A surface that mixes exposed hydrophobic side chains with acidic ones poses an awkward problem: a binder has to cover the greasy parts without stranding a charge away from water. The target here, a DUF4258 domain-containing protein from Ignavibacteriota, offered such a surface, made of a helix, nearby strands and a loop. The binder was a 122-residue nanobody. All structures were modelled, and every effect on binding is a computational judgment of the predicted interface, not a measurement.

Target sequence: MKSITLIKYTRHSKRRLKLYNISESEVELIIKFGTKVEVEGNKYESIYHFDDKILPLKVVYKVIGNDYIILTSYPLKRGIEK

Starting nanobody: EVQLQASGGGLVQAGGSLRLSCAASGSNFRIVSMAWYRQSPGKERELVAKSSLLSTTYADSVKGRFTISNDAAKNTVDLQMNSLKPEDTAVYYCNALWIRANRPRPRLNEVWGQGTQVTVSS

Backbone model:
Amino acid sequence: MKSITLIKYTRHSKRRLKLYNISESEVELIIKFGTKVEVEGNKYESIYHFDDKILPLKVVYKVIGNDYIILTSYPLKRGIEK
Amino acid sequence: EVQLQASGGGLVQAGGSLRLSCAASGSNFRIVSMAWYRQSPGKERELVAKSSLLSTTYADSVKGRFTISNDAAKNTVDLQMNSLKPEDTAVYYCNALWIRANRPRPRLNEVWGQGTQVTVSS
Repeated sequence: MKSITLIKYTRHSKRRLKLYNISESEVELIIKFGTKVEVEGNKYESIYHFDDKILPLKVVYKVIGNDYIILTSYPLKRGIEK
Repeated sequence: EVQLQASGGGLVQAGGSLRLSCAASGSNFRIVSMAWYRQSPGKERELVAKSSLLSTTYADSVKGRFTISNDAAKNTVDLQMNSLKPEDTAVYYCNALWIRANRPRPRLNEVWGQGTQVTVSS
């Protein structure tokens, strides 16, 4: 039986998305196709550089069961990949 | 570029069912999300259902009655609408977010289909 996947945004991540003009669709694309790194057990970082963005974007998130919790997102500084 | 073709609208009695279909066509594209929106006279366009890369979302007013499904091989999304109510009467619009498939750093693009009328009579 296939579970429904949910994606939740923390208050902090919502503020970061608004601050940096990052759409939820961009977040999902970064998670799906970005370069993914596991930071701690269920916590991940994904990085992706869109054609229309000056800097790569990072999404930091947790995976709990089938669900995603978006912790934060922001553009990387020039010359800094993490 | 990507174009959307919606179909399946019409007139139905309350309690009935309709199935809307939306197909994306074009070259060198990949669908990121497909969604159905609706707009009633005098109201703002509202999200009905969305199938994205990671999740599926429904408006509260349609949960349990409507089911969105997609077929990635055909680049189609369907909306099965059951237990229809007069309040569901609206123009339904298909929406897609897409990226160009042959680029290493794609940009996210949006496209809208033409509306299709759904009328639910009492």

Residues are numbered sequentially along each chain, not by an antibody scheme. In the starting model, the nanobody's CDR2 lay against target Ile7, Tyr68 and the helix around Glu28. CDR1 touched target Leu29 and Phe33, while CDR3 reached from the helix to the stretch between Tyr48 and Asp52. Each round mutated the current lead, initially this design, and was compared with it.

Round 1 tested Leu54→Lys in CDR2. The leucine had packed against target Ile7, Glu28, Ile31 and Tyr68, with a backbone hydrogen bond to Glu28. The mutation was predicted to diminish binding and was dropped. The variant could not be placed reliably on the target, so its contacts were unknown, but a charged amine would probably be costly in so hydrophobic a spot.

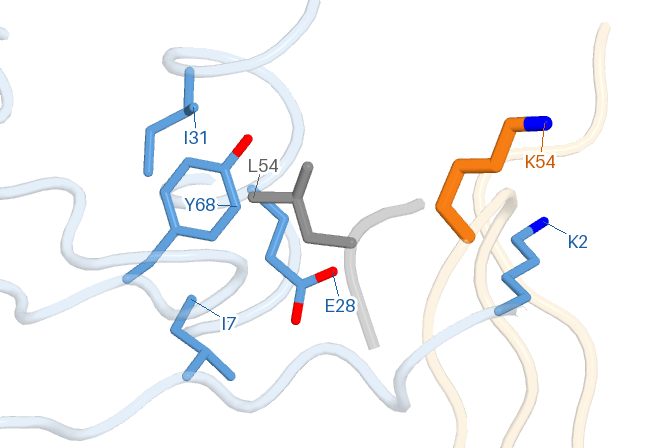
Leu54→Lys, laid onto the earlier design's pose, with the old side chain in gray, the new one in orange and target residues including Ile7, Glu28, Ile31 and Tyr68 in blue. Dashes in these pictures mark polar contacts in a single prediction; a bond that most other predictions lack is treated as absent in the text.

In round 2, Leu108→Lys replaced a CDR3 side chain resting on target Ser25 and Leu29. The calculation disfavored it, and leucine stayed. Again no trustworthy pose emerged. Losing a compact hydrophobic cover for the helix may have outweighed any attraction to nearby acids.

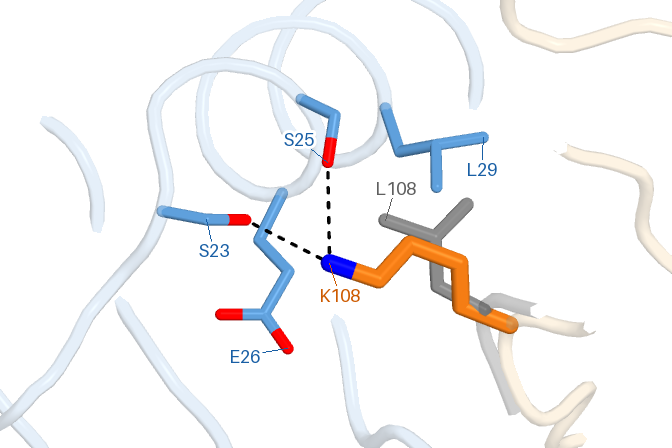
Leu108→Lys beside target Ser25, Glu26 and Leu29.

Round 3 made Arg105→Ser in CDR3. The arginine had lain against target His49 and Asp51, hydrogen bonding to the former and pairing backbones with the latter. This mutation was predicted to boost binding, and the variant became the current lead. Serine kept the backbone pairing, packed against Tyr48 and hydrogen bonded to the His49 backbone. Binder Arg107 gained a backbone hydrogen bond to Asp51, while Pro106 lost its own, along with its packing on Tyr48. The smaller residue may have let this particular loop settle differently.

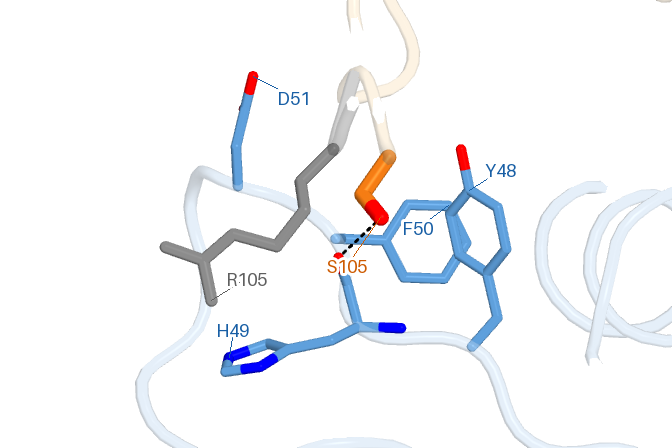
Arg105→Ser with target Tyr48, His49, Phe50 and Asp51.

Next door, round 4 tried Pro106→Met, where proline now offered only a backbone hydrogen bond to target Tyr48. The calculation disfavored the variant, and it was set aside. Methionine did reach target Leu29, Phe33, Tyr48 and Phe50, and paired backbones with Asp51. However, binder Leu53 lost its packing on Glu28 and Phe33, and Ser105 came off Tyr48. Those losses, or the loss of proline's rigidity, may have offset the gain.

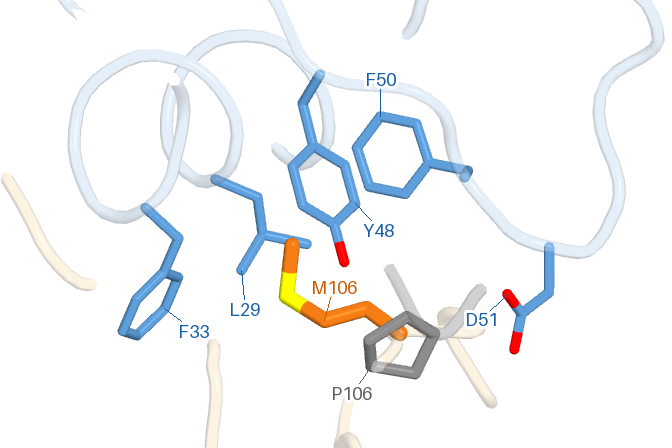
Pro106→Met among target Leu29, Phe33, Tyr48 and Phe50.

Round 5 combined Leu97→Asp with Pro106→Met, both in CDR3. Leu97 had only grazed target Ser25, and Pro106 had its backbone bond to Tyr48. The pair was predicted to boost binding greatly, and both mutations entered the current lead. Asp97 packed against Ser25 and hydrogen bonded to it, while Met106 made the same contacts as in round 4. Binder Val32 and Ile99 gained packing on the helix, though Leu53 lost some. Since only Asp97 separated this variant from the previous one, it made the difference when methionine was present, perhaps by giving Ser25 a polar partner. Whether it would have helped without Met106 was not tested.

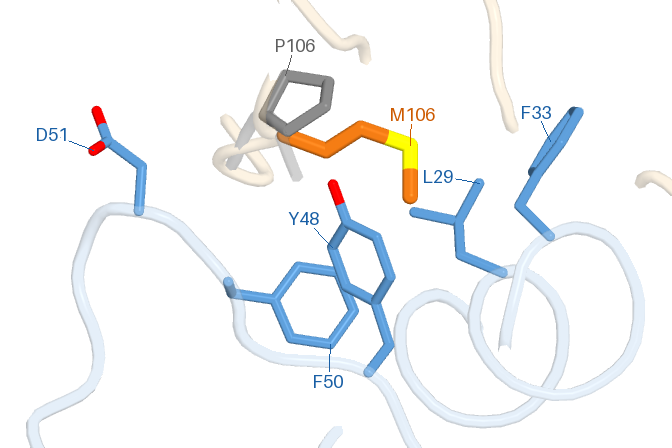
Pro106→Met, from the double mutant, with target Leu29, Phe33, Tyr48 and Phe50.

Round 6 applied Ser105→Arg, the starting residue, where serine now merely brushed target Tyr48, His49 and Asp51. The calculation favored it, and it was carried forward. Arginine packed against His49 and Asp51, hydrogen bonded to His49 and formed a salt bridge with Asp51 that the starting design had lacked. With Asp97 and Met106 present, the loop apparently presented it better. A preference at one position could thus reverse once its surroundings changed.

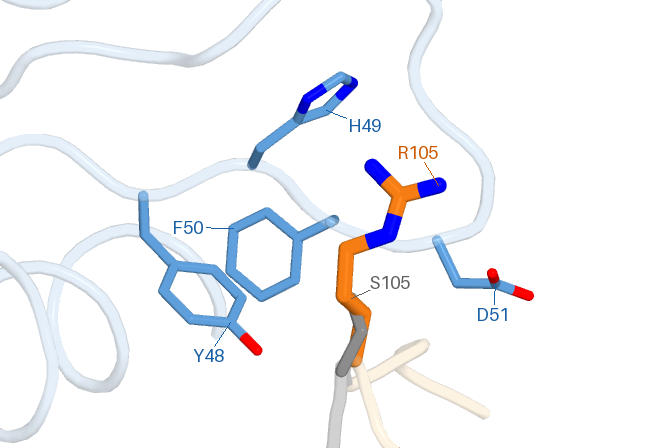
Ser105→Arg beside target His49 and Asp51.

Round 7 paired Ser33→Ala in CDR1 with Asn102→Gly in CDR3. The serine had marginal contact with target Ser25, and the asparagine had no lasting partner. Predicted binding was essentially unchanged, so neither was kept. Alanine remained marginal and glycine stayed clear of the target, consistent with both positions being peripheral.

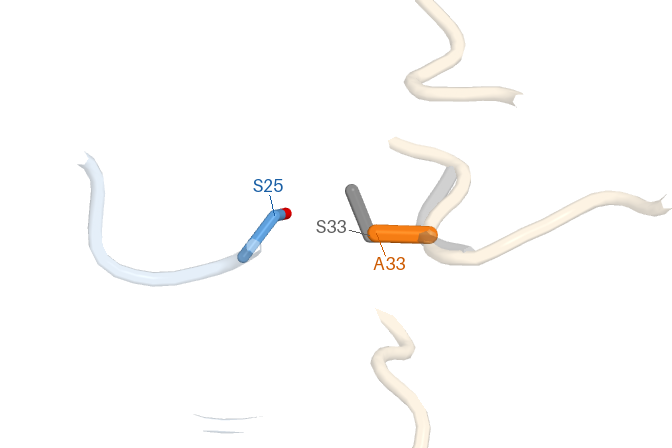
Ser33→Ala, from the double mutant, near target Ser25.

In round 8, Thr56→Ile altered a CDR2 residue that skimmed target Thr5. The calculation was indifferent, and the current lead stood. Isoleucine skimmed Ile4 instead, and binder Leu54 picked up packing on Ile7. The added hydrophobic surface probably remained too exposed to matter.

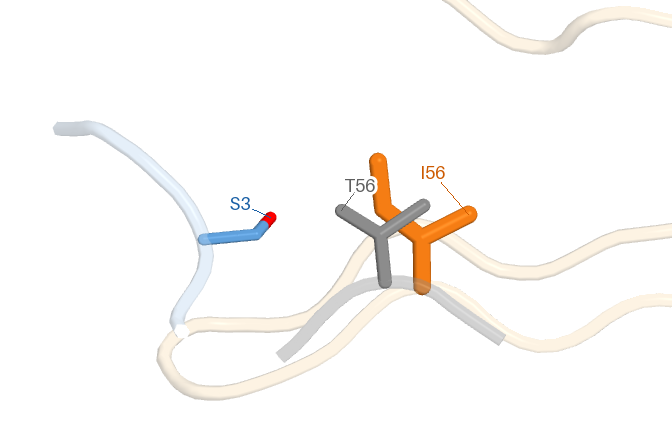
Thr56→Ile near target Ser3.

Round 9 took Ser33→Ala alone, again at the fringe of target Ser25. No appreciable change in binding was predicted, and serine was retained. Alanine made the same faint contact, although binder Val32 slipped off Ser25. The hydroxyl at position 33 seemed dispensable.

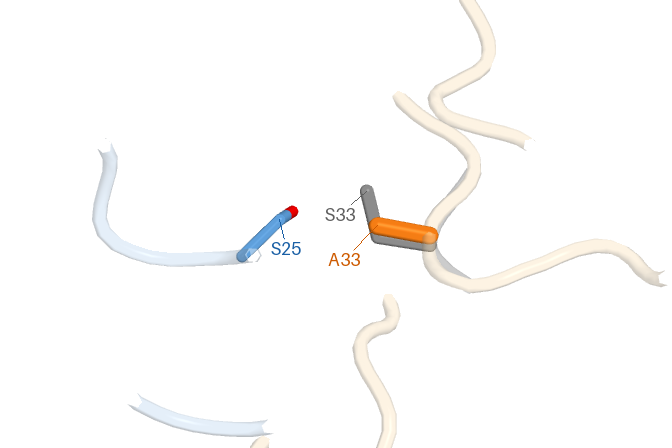
Ser33→Ala as a single mutation, with target Ser25.

Round 10 introduced Arg105→Tyr, replacing the side chain that hydrogen bonded to target His49 and formed the salt bridge with Asp51. Binding was predicted to diminish, so arginine remained. Tyrosine kept only packing against Asp51. A stiff, neutral ring was presumably a poor substitute for a flexible cation beside this acidic loop.

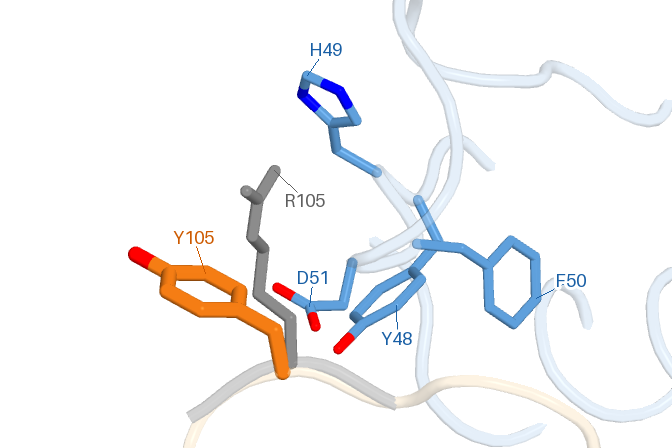
Arg105→Tyr with target Tyr48, His49 and Asp51.

Round 11 brought Leu54→Met and Ser55→Asn together in CDR2. In the current lead, Leu54 packed against target Glu28 and Ile31 with a backbone bond to Glu28, and Ser55 touched Ile7. The calculation rated the pair about level with the lead, and it was not adopted. Methionine kept the leucine's contacts and extended to Ile7, Lys32 and Tyr68, and asparagine stayed on Ile7, but binder Leu53 lost packing on Glu28. Another hydrophobic residue appeared acceptable at 54, at least alongside Asn55.

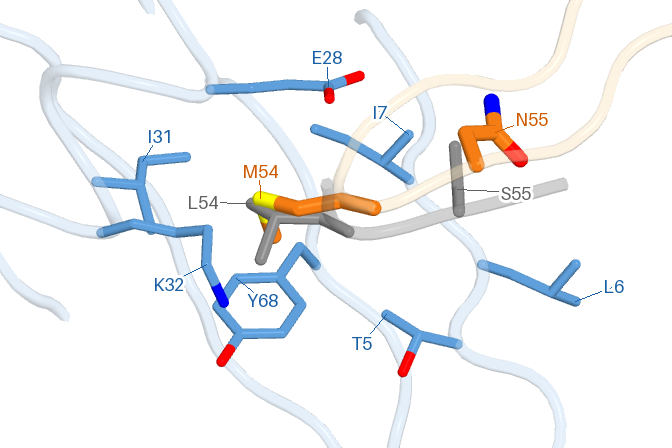
Leu54→Met and Ser55→Asn with target Ile7, Glu28, Ile31, Lys32 and Tyr68.

Arg30→Thr, in round 12, shortened a CDR1 side chain that only just reached target Phe33. Predicted binding held steady, and the lead was unchanged. Threonine found no persistent contact, suggesting that the arginine had contributed little.

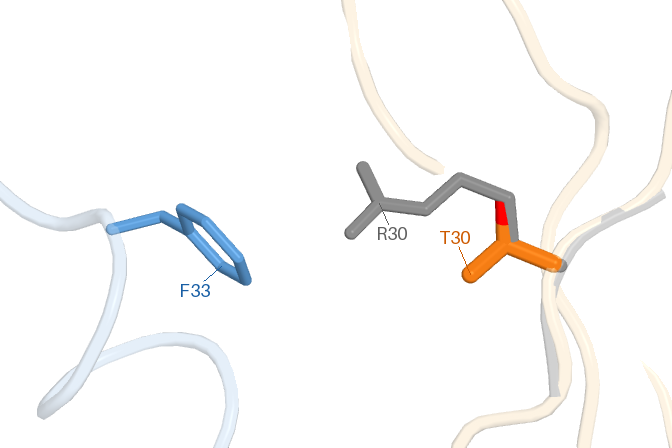
Arg30→Thr near target Phe33.

Round 13 reversed a CDR3 charge with Arg103→Glu, where arginine had only glancing contact with target Asp51. The calculation showed no real preference, and the mutation was left behind. Glutamate did not engage the target, and was probably too far out in solvent for repulsion to count.

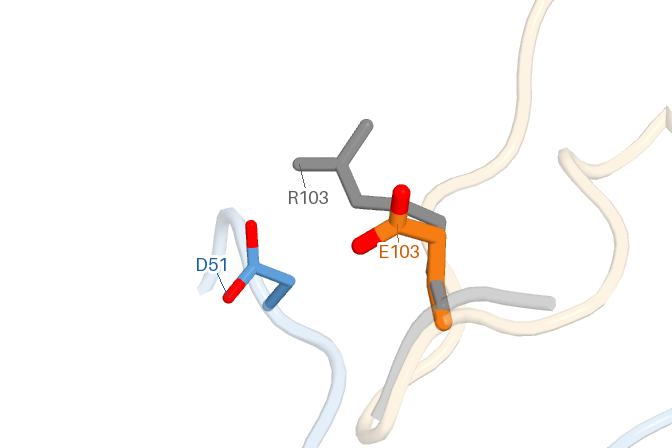
Arg103→Glu near target Asp51.

Round 14 joined Ile99→Glu to Leu108→Phe in CDR3. Ile99 had lightly touched target Leu29, while Leu108 now packed against Ser25 and Glu26. The pair was predicted to diminish binding sharply and was discarded. No dependable pose was found. A new charge near Leu29 or a bulky ring against the helix could have been responsible, but the two effects could not be separated.

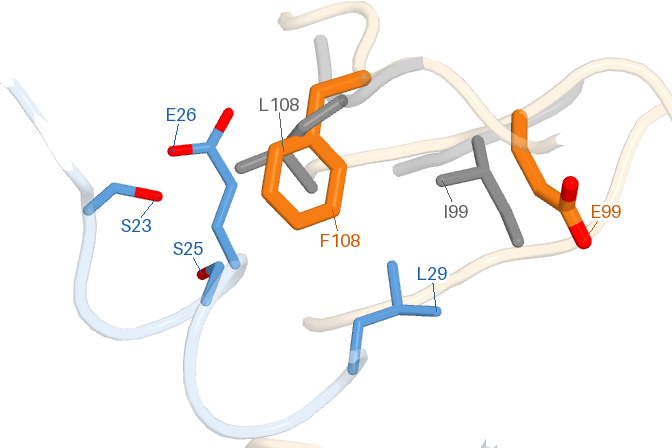
Leu108→Phe and Ile99→Glu with target Ser25, Glu26 and Leu29.

In round 15, Leu54→Asn replaced the side chain covering target Glu28 and Ile31. The calculation disfavored it, and leucine was kept. Asparagine preserved the backbone bond to Glu28 but packed against Ile4 and Ile7 instead. Binder Leu53 also came off Leu29, and Ser55 off Ile7. Together with the lysine and methionine variants, this suggested that position 54 needed a hydrophobic side chain able to reach Ile31.

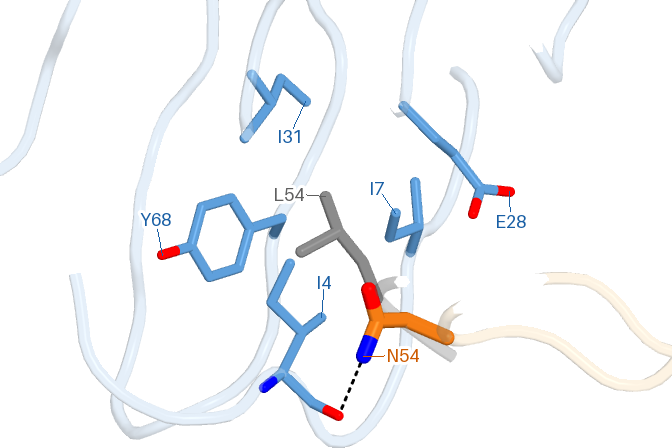
Leu54→Asn with target Ile4, Ile7, Glu28 and Ile31.

Round 16 examined Asp97→Thr, at the residue that packed against and hydrogen bonded to target Ser25. Threonine was predicted to diminish binding and was not retained. It made the same kinds of contact, so these did not explain the result. The carboxylate's charge or geometry may have mattered, since both leucine and threonine fared worse than aspartate.

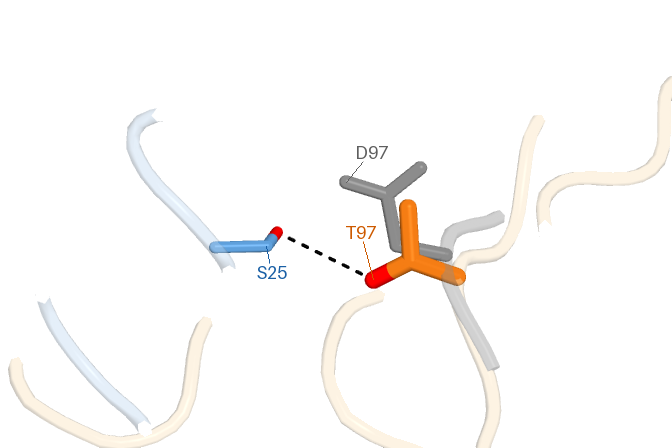
Asp97→Thr beside target Ser25.

Round 17 coupled Ser52→Ile in CDR2 with Leu108→Phe. Ser52 had hydrogen bonded to target Glu28, and Leu108 had rested on Ser25 and Glu26. The calculation strongly disfavored the combination, leaving the lead in place. Isoleucine packed against Glu24, Ser25 and Glu28 without that bond, and phenylalanine spread onto Leu29 and Phe50. CDR2 gained packing elsewhere, but binder Met106 lost Phe50, and Val32 and Asp97 lost packing on Ser25. Crowding and a deprived Glu28 carboxylate were both plausible causes. Phe108 appeared in both of the large predicted losses, though never alone.

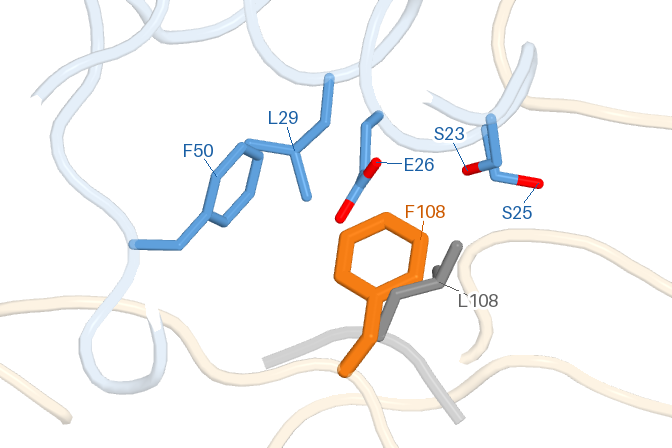
Leu108→Phe, from the double mutant, with target Ser25, Glu26, Leu29 and Phe50.

Round 18 made Ile99→Ser and Leu108→Ile, altering the light touch on target Leu29 and the packing on Ser25 and Glu26. Binding was predicted to diminish, and neither mutation was kept. Serine had no stable contact. Ile108 added Leu29 to its partners, but binder Met106 again lost Phe50 and Val32 lost Ser25. Either reduced hydrophobicity at 99 or a different branching at 108 might have unsettled this packing.

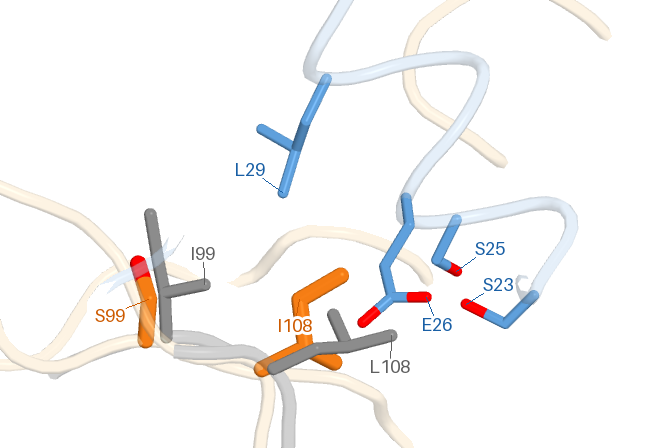
Leu108→Ile and Ile99→Ser with target Ser25, Glu26 and Leu29.

In round 19, Arg105→Lys exchanged the side chain bonded to target His49 and Asp51 for another cation. The calculation treated the two as near equals, and arginine stayed. Lysine packed against both residues without the hydrogen bond or salt bridge. Given that serine and tyrosine fared worse in this background, a long, positive side chain seemed more important than those exact bonds.

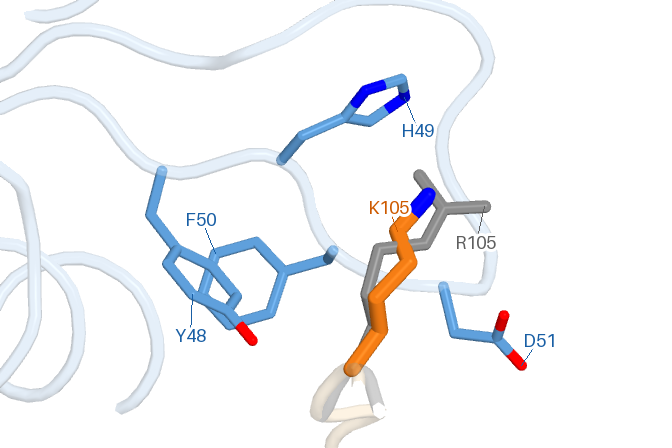
Arg105→Lys beside target His49 and Asp51.

The best design overall was the lead established in round 6, which differed from the start only by Leu97→Asp and Pro106→Met. Its interface was modelled with confidence, and it was predicted to bind far better than the starting nanobody.

Final nanobody: EVQLQASGGGLVQAGGSLRLSCAASGSNFRIVSMAWYRQSPGKERELVAKSSLLSTTYADSVKGRFTISNDAAKNTVDLQMNSLKPEDTAVYYCNADWIRANRPRMRLNEVWGQGTQVTVSS

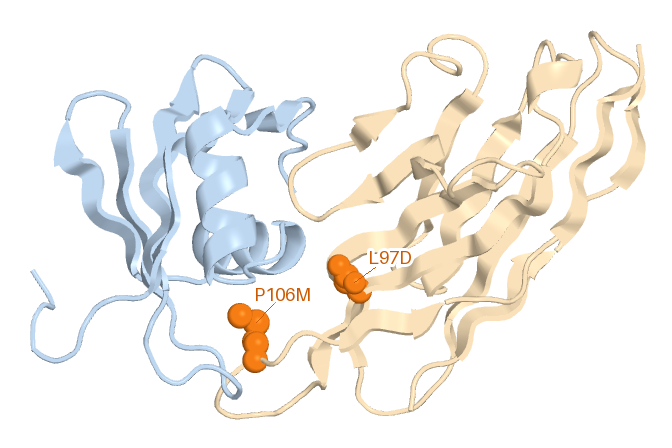
The whole final complex, with the target in pale blue, the binder in pale orange and the side chains that differ from the start as orange spheres.

For this target, the predictions favored hydrophobic cover bordered by well-placed polar groups. In CDR3, they favored aspartate at binder position 97, facing target Ser25, together with methionine at 106, lying across Leu29, Phe33, Tyr48 and Phe50. Methionine without that aspartate was disfavored. With both present, position 105 was best served by arginine or lysine beside His49 and Asp51. Leucine at 108 remained the preferred cover for the helix near Ser25.

In CDR2, the predictions favored leucine, or possibly methionine, at 54 against target Ile31. The final model also had binder Ser52 and the backbones of Leu53 and Leu54 hydrogen bonding to Glu28, and binder Lys50 forming an untested salt bridge with Glu24. Binder positions 30, 33, 56, 102 and 103 tolerated the substitutions tried, with no predicted gain.

The calculations argued against lysine or asparagine at 54, lysine at 108, threonine at 97 and tyrosine at 105. They also disfavored the pairs that changed Leu108 along with Ser52 or Ile99, even where the new side chains touched more of the target.